Designing a minibinder for an Immunity protein 43 domain-containing protein

Target, an Immunity protein 43 domain-containing protein from Pseudomonadales: MNFYAISQKKDVGSHLGLLDAALYDKIYENWGEVEYGYFPWYKNAPVNGGHEKMPAGMVLVGESKKYYFGARSLAEGLYAINEKFYAACVETGVHFIDVVKVDCKVNGGRTDNPIGYYAAVFKSYSPDDVIDLSSKIIGDEYGRMQSFESLMLKKKDSAVFRIDRFSPYIDTLYCTEDFKEKAEALGVLGVEFISLKESDSKGILPL

Starting binder: SEQKRREVAELRRLLAEAKPYLSKLLFGRLNGQIELLAGHHDSVDPDTVYNFYVSIRRSIMFLLDDARQ

Predicted starting complex, target first:
Amino acid sequence: MNFYAISQKKDVGSHLGLLDAALYDKIYENWGEVEYGYFPWYKNAPVNGGHEKMPAGMVLVGESKKYYFGARSLAEGLYAINEKFYAACVETGVHFIDVVKVDCKVNGGRTDNPIGYYAAVFKSYSPDDVIDLSSKIIGDEYGRMQSFESLMLKKKDSAVFRIDRFSPYIDTLYCTEDFKEKAEALGVLGVEFISLKESDSKGILPL
Amino acid sequence: SEQKRREVAELRRLLAEAKPYLSKLLFGRLNGQIELLAGHHDSVDPDTVYNFYVSIRRSIMFLLDDARQ
């Protein structure tokens, strides 16, 4: 079974690098008075078992005029995904830990984005459960995985997932070939799928 | 701890260097993340705190590397 890393890709409405958007827990009259966005770990750090359910009515606010990217990280473990990426998730049987539809405002909050977005938290697997022993992973002295020469994955029940204890240099969404094919058929933009059979971690730009 | 203070100070310096290249939204987001790191509760898992630090640092370095080309 072939697995892929989901990597950033430059596309229309999808620039590379740090996403110039922030997630807010509700509509505010003055975005400038809200110094920072919504971060689920802020009050509910995942130290004792879990994700607190995200509220309805959240707003993704971007500085650019339009966003079409399929998926990008908003914070560690939290992703913004568009309607097409979401549809591919549903059609391949992805189990979200949590997912909520968000409003998306652009132009610094002044106008609506042309397409809809969701804030999503994906299943994250233990390395022992998902990483095949044939993998060549480079870690630090505390067992944090920093890079890999090869990453071989075992079959799992979710088509899109994260892997625990990956450093931010490799912490992205990983997926099955079925998901890749569905996302490509739906025309998901702003992501590319890096074959884990053929790539080390240097070829990945984490979402 | 002493290491956290050094990490926060490093991030604040890096963000100040990156500030001319940032929109107000991105500056506020990154500054807010640094202040969350500085003020985290002791019950937060240390690996989560470290990953948060590395994630912020990586984001800022991405911006600085792009600006320096």
């Amino acid at each position: 079974m072939n697995f892929y890393a989901i990597s950033q890709k430059k596309d229309v409405g999808s620039h590379l690098g740090l996403l110039d958007a922030a997630l807010y827990d509700k509509i505010y009259e003055n975005w400038g008075e809200v110094e920072y966005g919504y971060f689920p770990w802020y009050k509910n750090a995942p130290v004792n078992g879990g994700h607190e359910k995200m509220p309805a009515g959240m707003v993704l606010v971007g500085e650019s005029k339009k966003y079409y990217f399929g998926a990008r990280s908003l914070a560690e473990g939290l992703y913004a995904i568009n309607e097409k990426f979401y549809a591919a998730c549903v059609e391949t049987g992805v189990h979200f830990i949590d997912v909520v539809k968000v409003d998306c405002k652009v132009n610094g909050g002044r106008t609506d984005n042309p397409i809809g977005y969701y804030a999503a938290v994906f299943k994250s697997y233990s390395p022992d459960d998902v990483i095949d022993l044939s993998s060549k992973i480079i870690g630090d002295e505390y067992g944090r995985m920093q890079s890999f020469e090869s990453l071989m994955l075992k079959k799992k029940d979710s088509a899109v997932f994260r892997i625990d204890r990956f450093s931010p240099y490799i912490d992205t969404l990983y997926c099955t070939e079925d998901f890749k094919e569905k996302a490509e058929a739906l025309g998901v933009l702003g992501v590319e799928f890096i074959s884990l059979k053929e790539s080390d971690s240097k070829g990945i730009l984490p979402l | 701890s002493e290491q956290k203070r050094r990490e926060v100070a490093e991030l604040r310096r890096l963000l100040a260097e990156a500030k001319p290249y940032l929109s107000k939204l991105l500056f506020g987001r990154l500054n807010g993340q640094i202040e969350l790191l500085a003020g985290h509760h002791d019950s937060v898992d240390p690996d989560t705190v470290y990953n948060f630090y590395v994630s912020i640092r990586r984001s800022i370095m991405f911006l600085l590397d792009d600006a320096r080309q």

Every structure and binding outcome here is computed, and none has been measured.

1. What do S43M and S59F do to the starting binder, the first parent? Predicted affinity decreases. In the parent, loop residue S43 grazes target V47, and S59 in helix 3 rests against target L18. The mutant cannot be placed reliably, so crowding by the larger side chains is only a guess. Both edits are dropped.

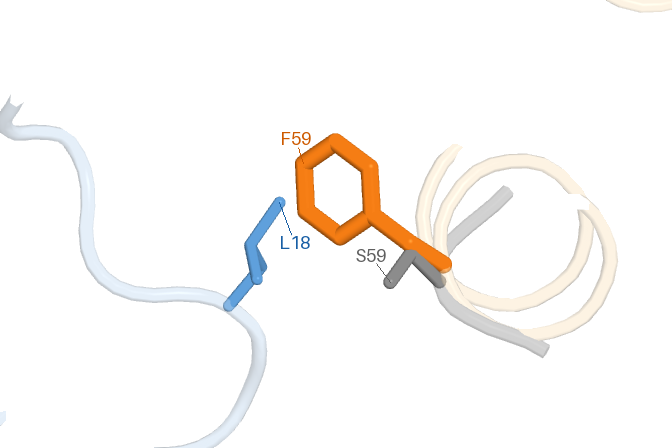
S59F beside target L18, with the old side chain in gray, the new one in orange and the target in blue. In every panel, a dashed line is a polar contact in that particular model; some don't hold up in repeat predictions, and the text doesn't count them.

2. How does the binder fare with Q33Y and L36A in helix 2? Predicted affinity decreases sharply, and the parent stays. Binder Q33 lies at the edge of target F39 and L74, while L36 leans on target Y42. Alanine may give up that hydrophobic contact, or tyrosine may fit poorly, but the mutant's model is too uncertain to say.

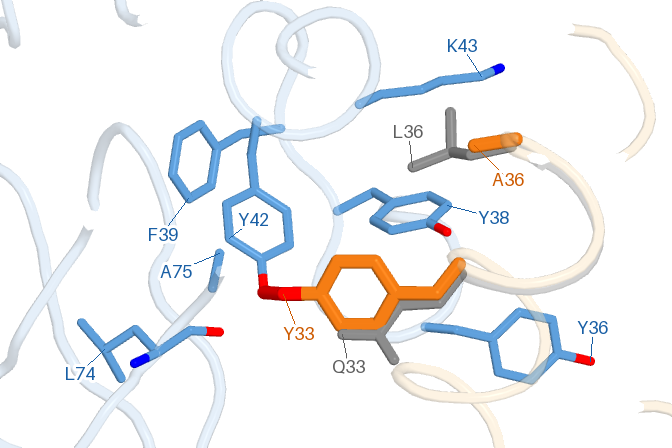
Q33Y and L36A with target F39, Y42, L74 and A75.

3. What follows from R58N in helix 3? A large increase in predicted affinity makes this mutant the parent. The arginine lies against target P168 and Y169, whereas asparagine stays on P168 and hydrogen-bonds to its backbone. A short amide seems to suit this loop better than a long, charged side chain. Elsewhere, binder S23 now hydrogen-bonds to target E63, and binder R29 and Q33 settle against target A22 and A75 respectively, although binder V54 and S55 leave P168.

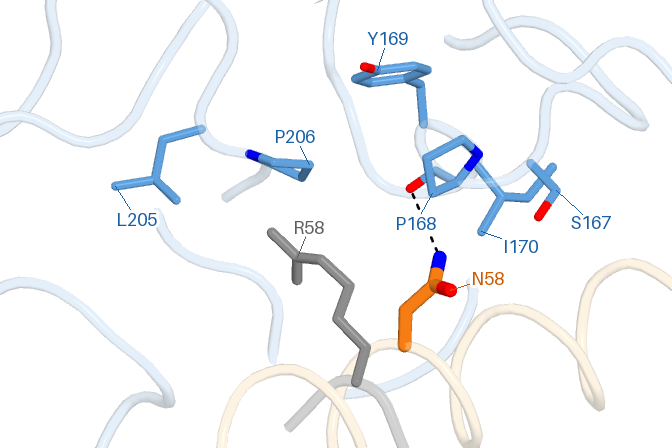
R58N with target S167, P168, Y169 and I170.

4. What happens when K24R, L36S, N51Y and F62R come together? Predicted affinity decreases steeply, so none is kept. In helix 2, R24 lacks the lysine's salt bridge to target E33, and S36 gives up the leucine's packing against target F39 and Y42. In helix 3, Y51 keeps a hydrogen bond to the backbone of target R165 but leaves target E76 and I170, while R62 loses the phenylalanine's contacts with target G17 and L205. Any of these losses could contribute.

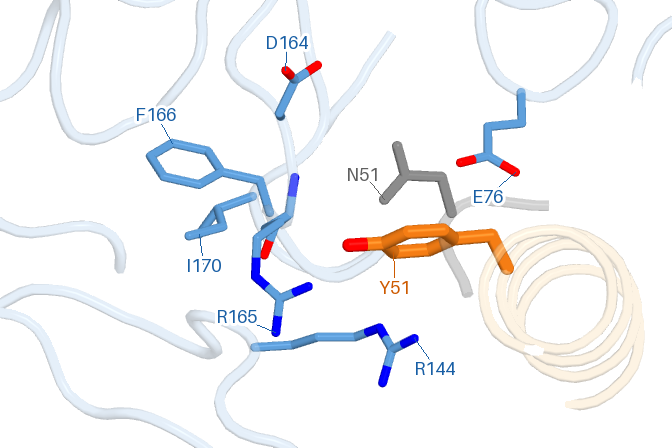
N51Y with target E76, R144, R165 and I170.

5. What is the effect of R29K in helix 2? The decrease in predicted affinity is large, and the edit is discarded. Binder R29 hydrogen-bonds to the backbone of target L19, A21, S73 and L74, and lies against target A22, Y36 and L74. Lysine retains only the A21 bond and the A22 contact, and the binder shifts. Positive charge alone appears insufficient, probably because lysine's amine cannot bridge backbone carbonyls as arginine's broad guanidinium group can.

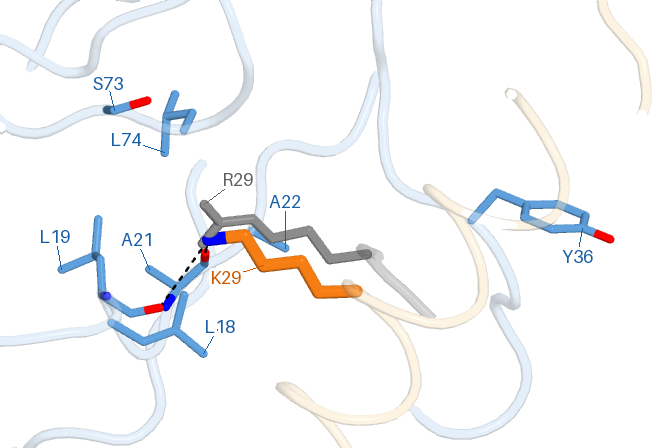
R29K with target L19, A21, A22, S73 and L74.

6. What if R29K is paired with N51Y? Predicted affinity again decreases far below the parent's. The edits alter the binder's hydrogen-bonding arginine and the asparagine that sits against target E76 and I170. No dependable arrangement emerges, and because R29K is so costly alone, the tyrosine's share is unknown.

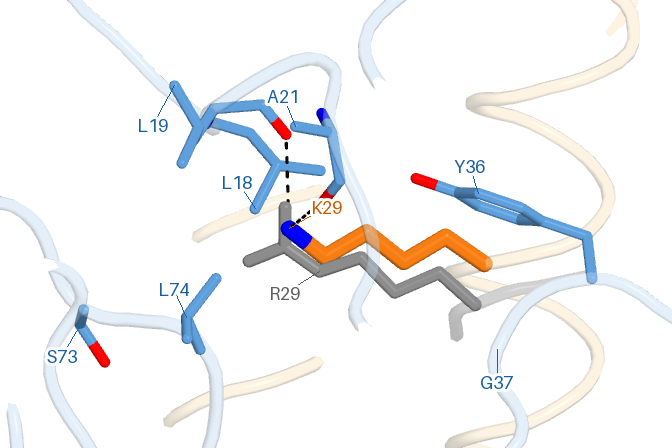
R29K with target L19, A21, Y36, S73 and L74.

7. Where do K24T, G28L, L36V and S43V take the design? They bring a marked decrease in predicted affinity and are set aside. In helix 2, T24 loses the salt bridge to target E33, and the shorter V36 reaches target F39 but no longer Y42. Binder L28 gains contact with target G32 and E35, as does loop residue V43 with target P46. The added packing apparently fails to offset the losses, though no edit is isolated.

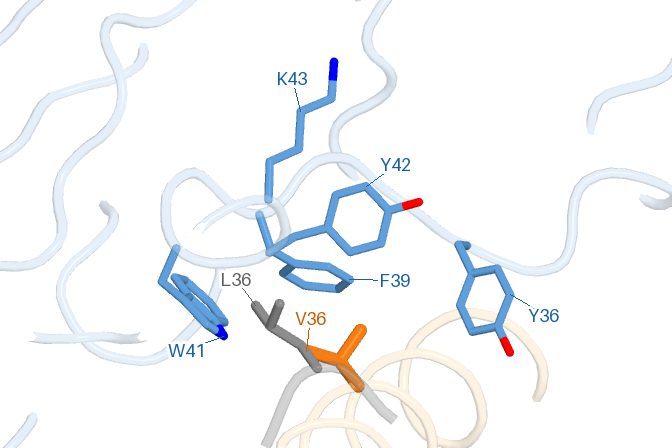
L36V with target F39, Y42 and K43.

8. How does R29G compare with the parent? Predicted affinity decreases greatly. Glycine has no side chain to make the arginine's hydrogen bonds to the target backbone, and it may also loosen helix 2. Both explanations are inferences, since the mutant's placement is uncertain.

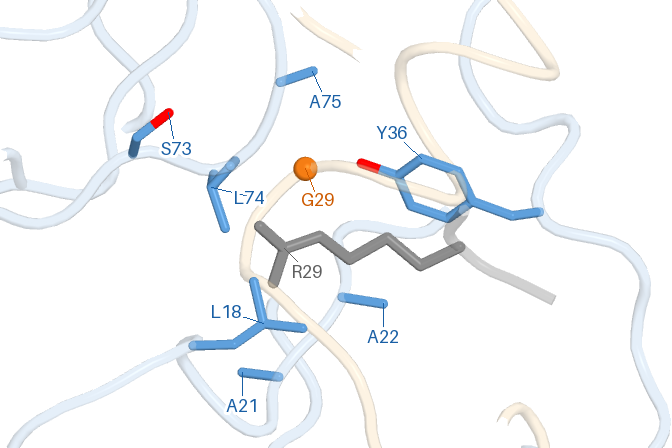
R29G laid onto the parent's pose, with target A21, A22, Y36, S73 and L74.

9. And what about R29L? There is another large decrease in predicted affinity, with no trustworthy binding geometry, so arginine stays. Leucine could in principle cover target A22 or Y36, but its side chain cannot donate hydrogen bonds. Together with lysine and glycine, it suggests that this site depends on arginine's bonding pattern.

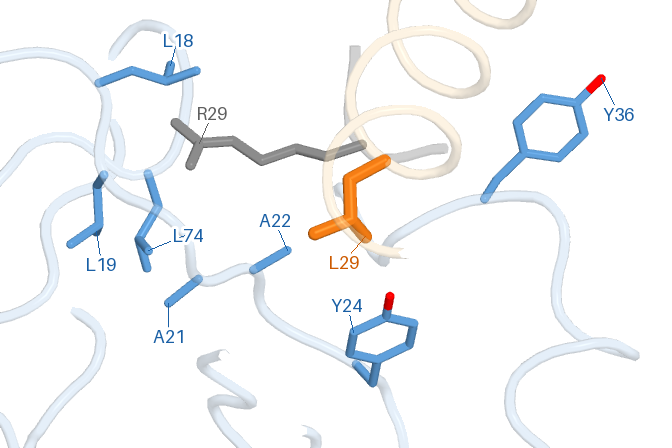
R29L with target A21, A22, Y36 and L74.

10. What comes of L26Q, V44I, Y50I and F62R? Predicted affinity decreases, and the parent stands. In helix 2, Q26 keeps the leucine's contacts with target L18 and D20 and adds a hydrogen bond to the L18 backbone. Binder loop position 44 remains peripheral. In helix 3, I50 largely withdraws from target R144, and R62 trades target G17 and L205 for Y169. The binder shifts, losing the hydrogen bonds from its S23 to target E63 and from its Q33 to target L74, which may outweigh the new contacts.

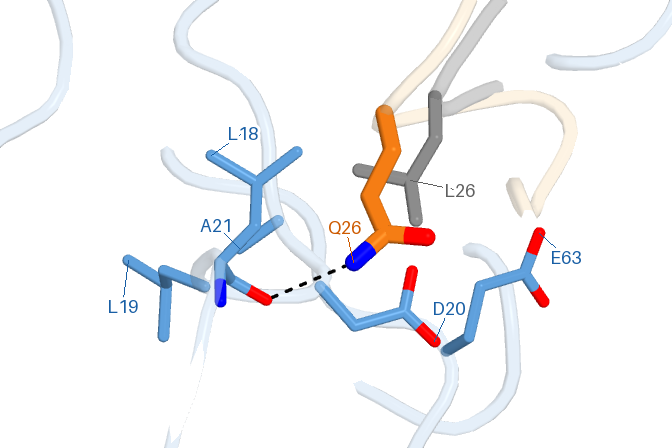
L26Q with target L18, L19 and D20.

11. How does a mutant with R29L, H41Y, V54R and D66N do? Its predicted affinity decreases sharply, and it is not carried forward. In the parent, H41 brushes target V47, V54 sits against target S167 and I170, and D66 has no consistent partner. The new contacts cannot be read with confidence. Losing binder R29 could suffice to explain the result, so little is learned about the other edits.

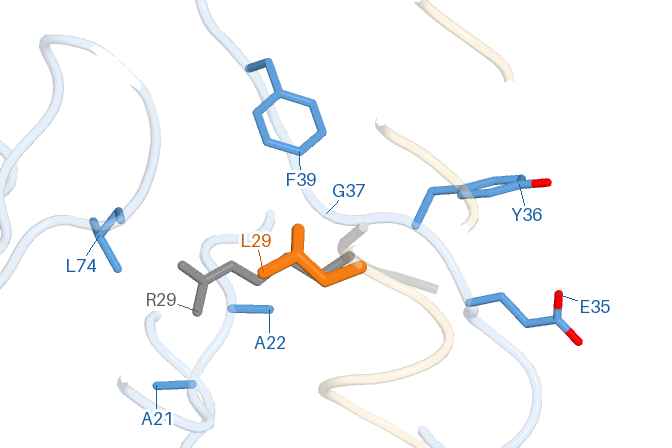
R29L with target A21, A22, E35, Y36 and L74.

12. What do H41P and F62M change? Predicted affinity increases, and both edits enter the parent. Binder loop position 41 moves from a faint contact with target V47 to one with P46. In helix 3, M62 keeps target G17 and exchanges L205 for L18, while binder N51 loses its hydrogen bond to target R165. Flexible methionine may fit the leucine better, or proline may steady the loop, but their effects are not separated.

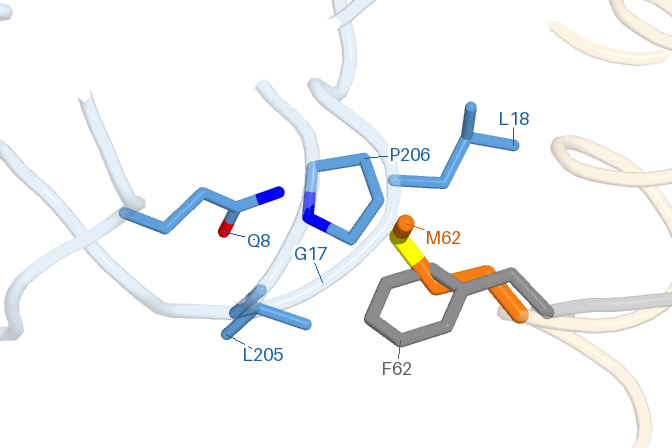
F62M with target G17, L18 and L205.

13. What results from L36T, H40W, Y50N and L63V? An increase in predicted affinity makes this the new parent. Binder position 36 moves from target Y42 to K43. In the binder's loop, W40 replaces the histidine's hydrogen bond to Y42 with one to the K43 backbone and still covers target P46. In helix 3, V63 sits more closely against target L18, while N50 gives up the tyrosine's contacts with target R144 and S167. The gains plausibly outweigh the losses, but credit belongs to the set.

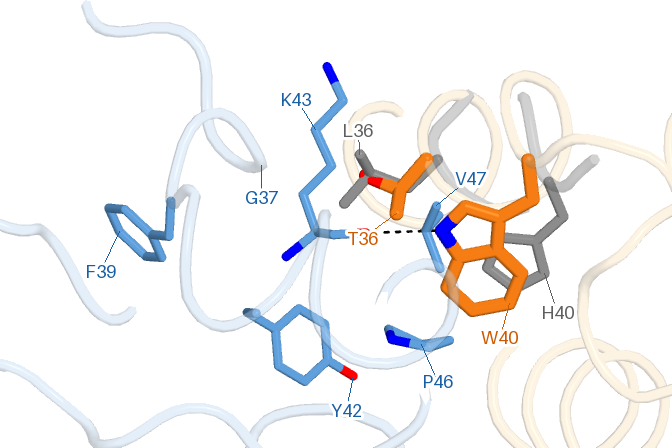
H40W and L36T with target Y42, K43, P46 and V47.

14. How does the binder respond to F52S in helix 3? Predicted affinity is about unchanged, and the parent is retained. The phenylalanine lies against target Y42 and E76, whereas serine only skims E76. The contacts do not explain why removing the ring costs so little.

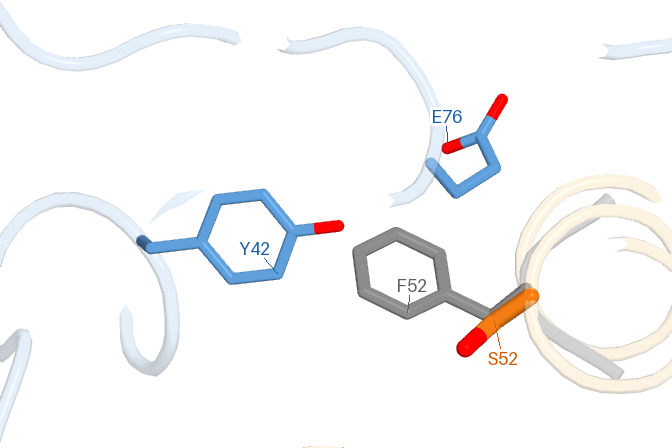
F52S with target Y42 and E76.

15. What does F52V do at the same position? Predicted affinity holds roughly level, so F52 stays. Valine keeps target E76 but loses Y42, and binder R29 slips off target Y36. As with serine, the result suggests that the ring is dispensable.

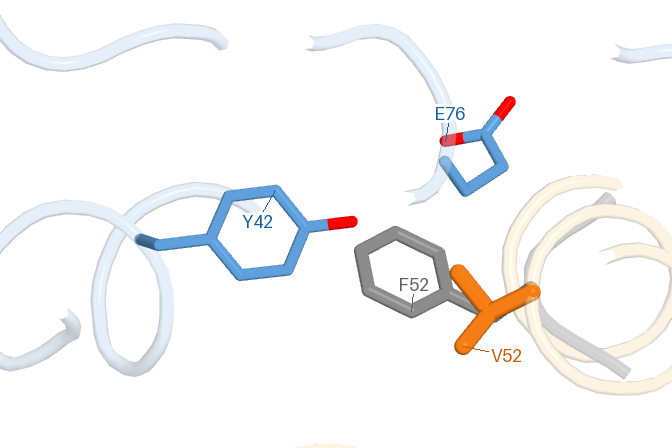
F52V with target Y42 and E76.

The best design overall is mutant 13, which carries L36T, H40W, H41P, Y50N, R58N, F62M and L63V. Its interface is confidently modelled, and its predicted affinity is far above the starting binder's.

Final binder: SEQKRREVAELRRLLAEAKPYLSKLLFGRLNGQIETLAGWPDSVDPDTVNNFYVSIRNSIMMVLDDARQ

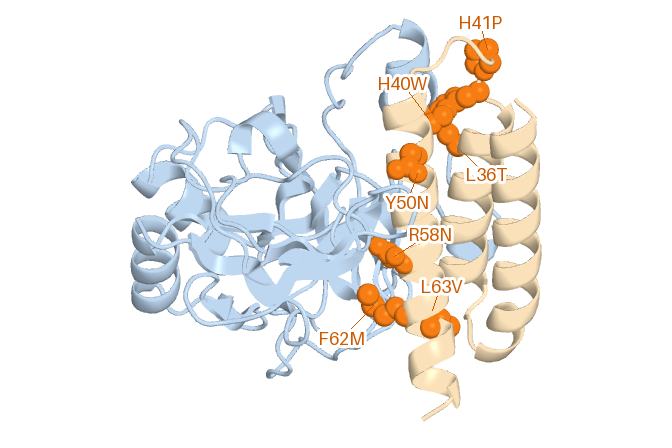
The whole final complex, with the target in pale blue, the binder in pale orange and side chains that differ from the start as orange spheres.

For this target, the predictions most clearly favor side chains that hydrogen-bond to its backbone: arginine at binder position 29, bridging target L19, A21, S73 and L74, and asparagine at binder position 58, reaching target P168. Around them, the best model has polar binder residues S23 and Q33 bonding to target E63 and L74, and binder D47 forming a salt bridge with target R165. Hydrophobic binder residues L26, M62 and V63 surround target L18, while binder L25 covers target A21, A22 and V61.

The predictions also favor binder P41 with M62, and T36 with W40, N50 and V63, though only as groups. Binder position 52 tolerates serine or valine. They disfavor replacing binder R29, even with lysine, and returning to arginine at 58. Less certainly, because the edits come in combinations, they argue against arginine at binder position 62 and against losing the salt bridge from binder K24 to target E33.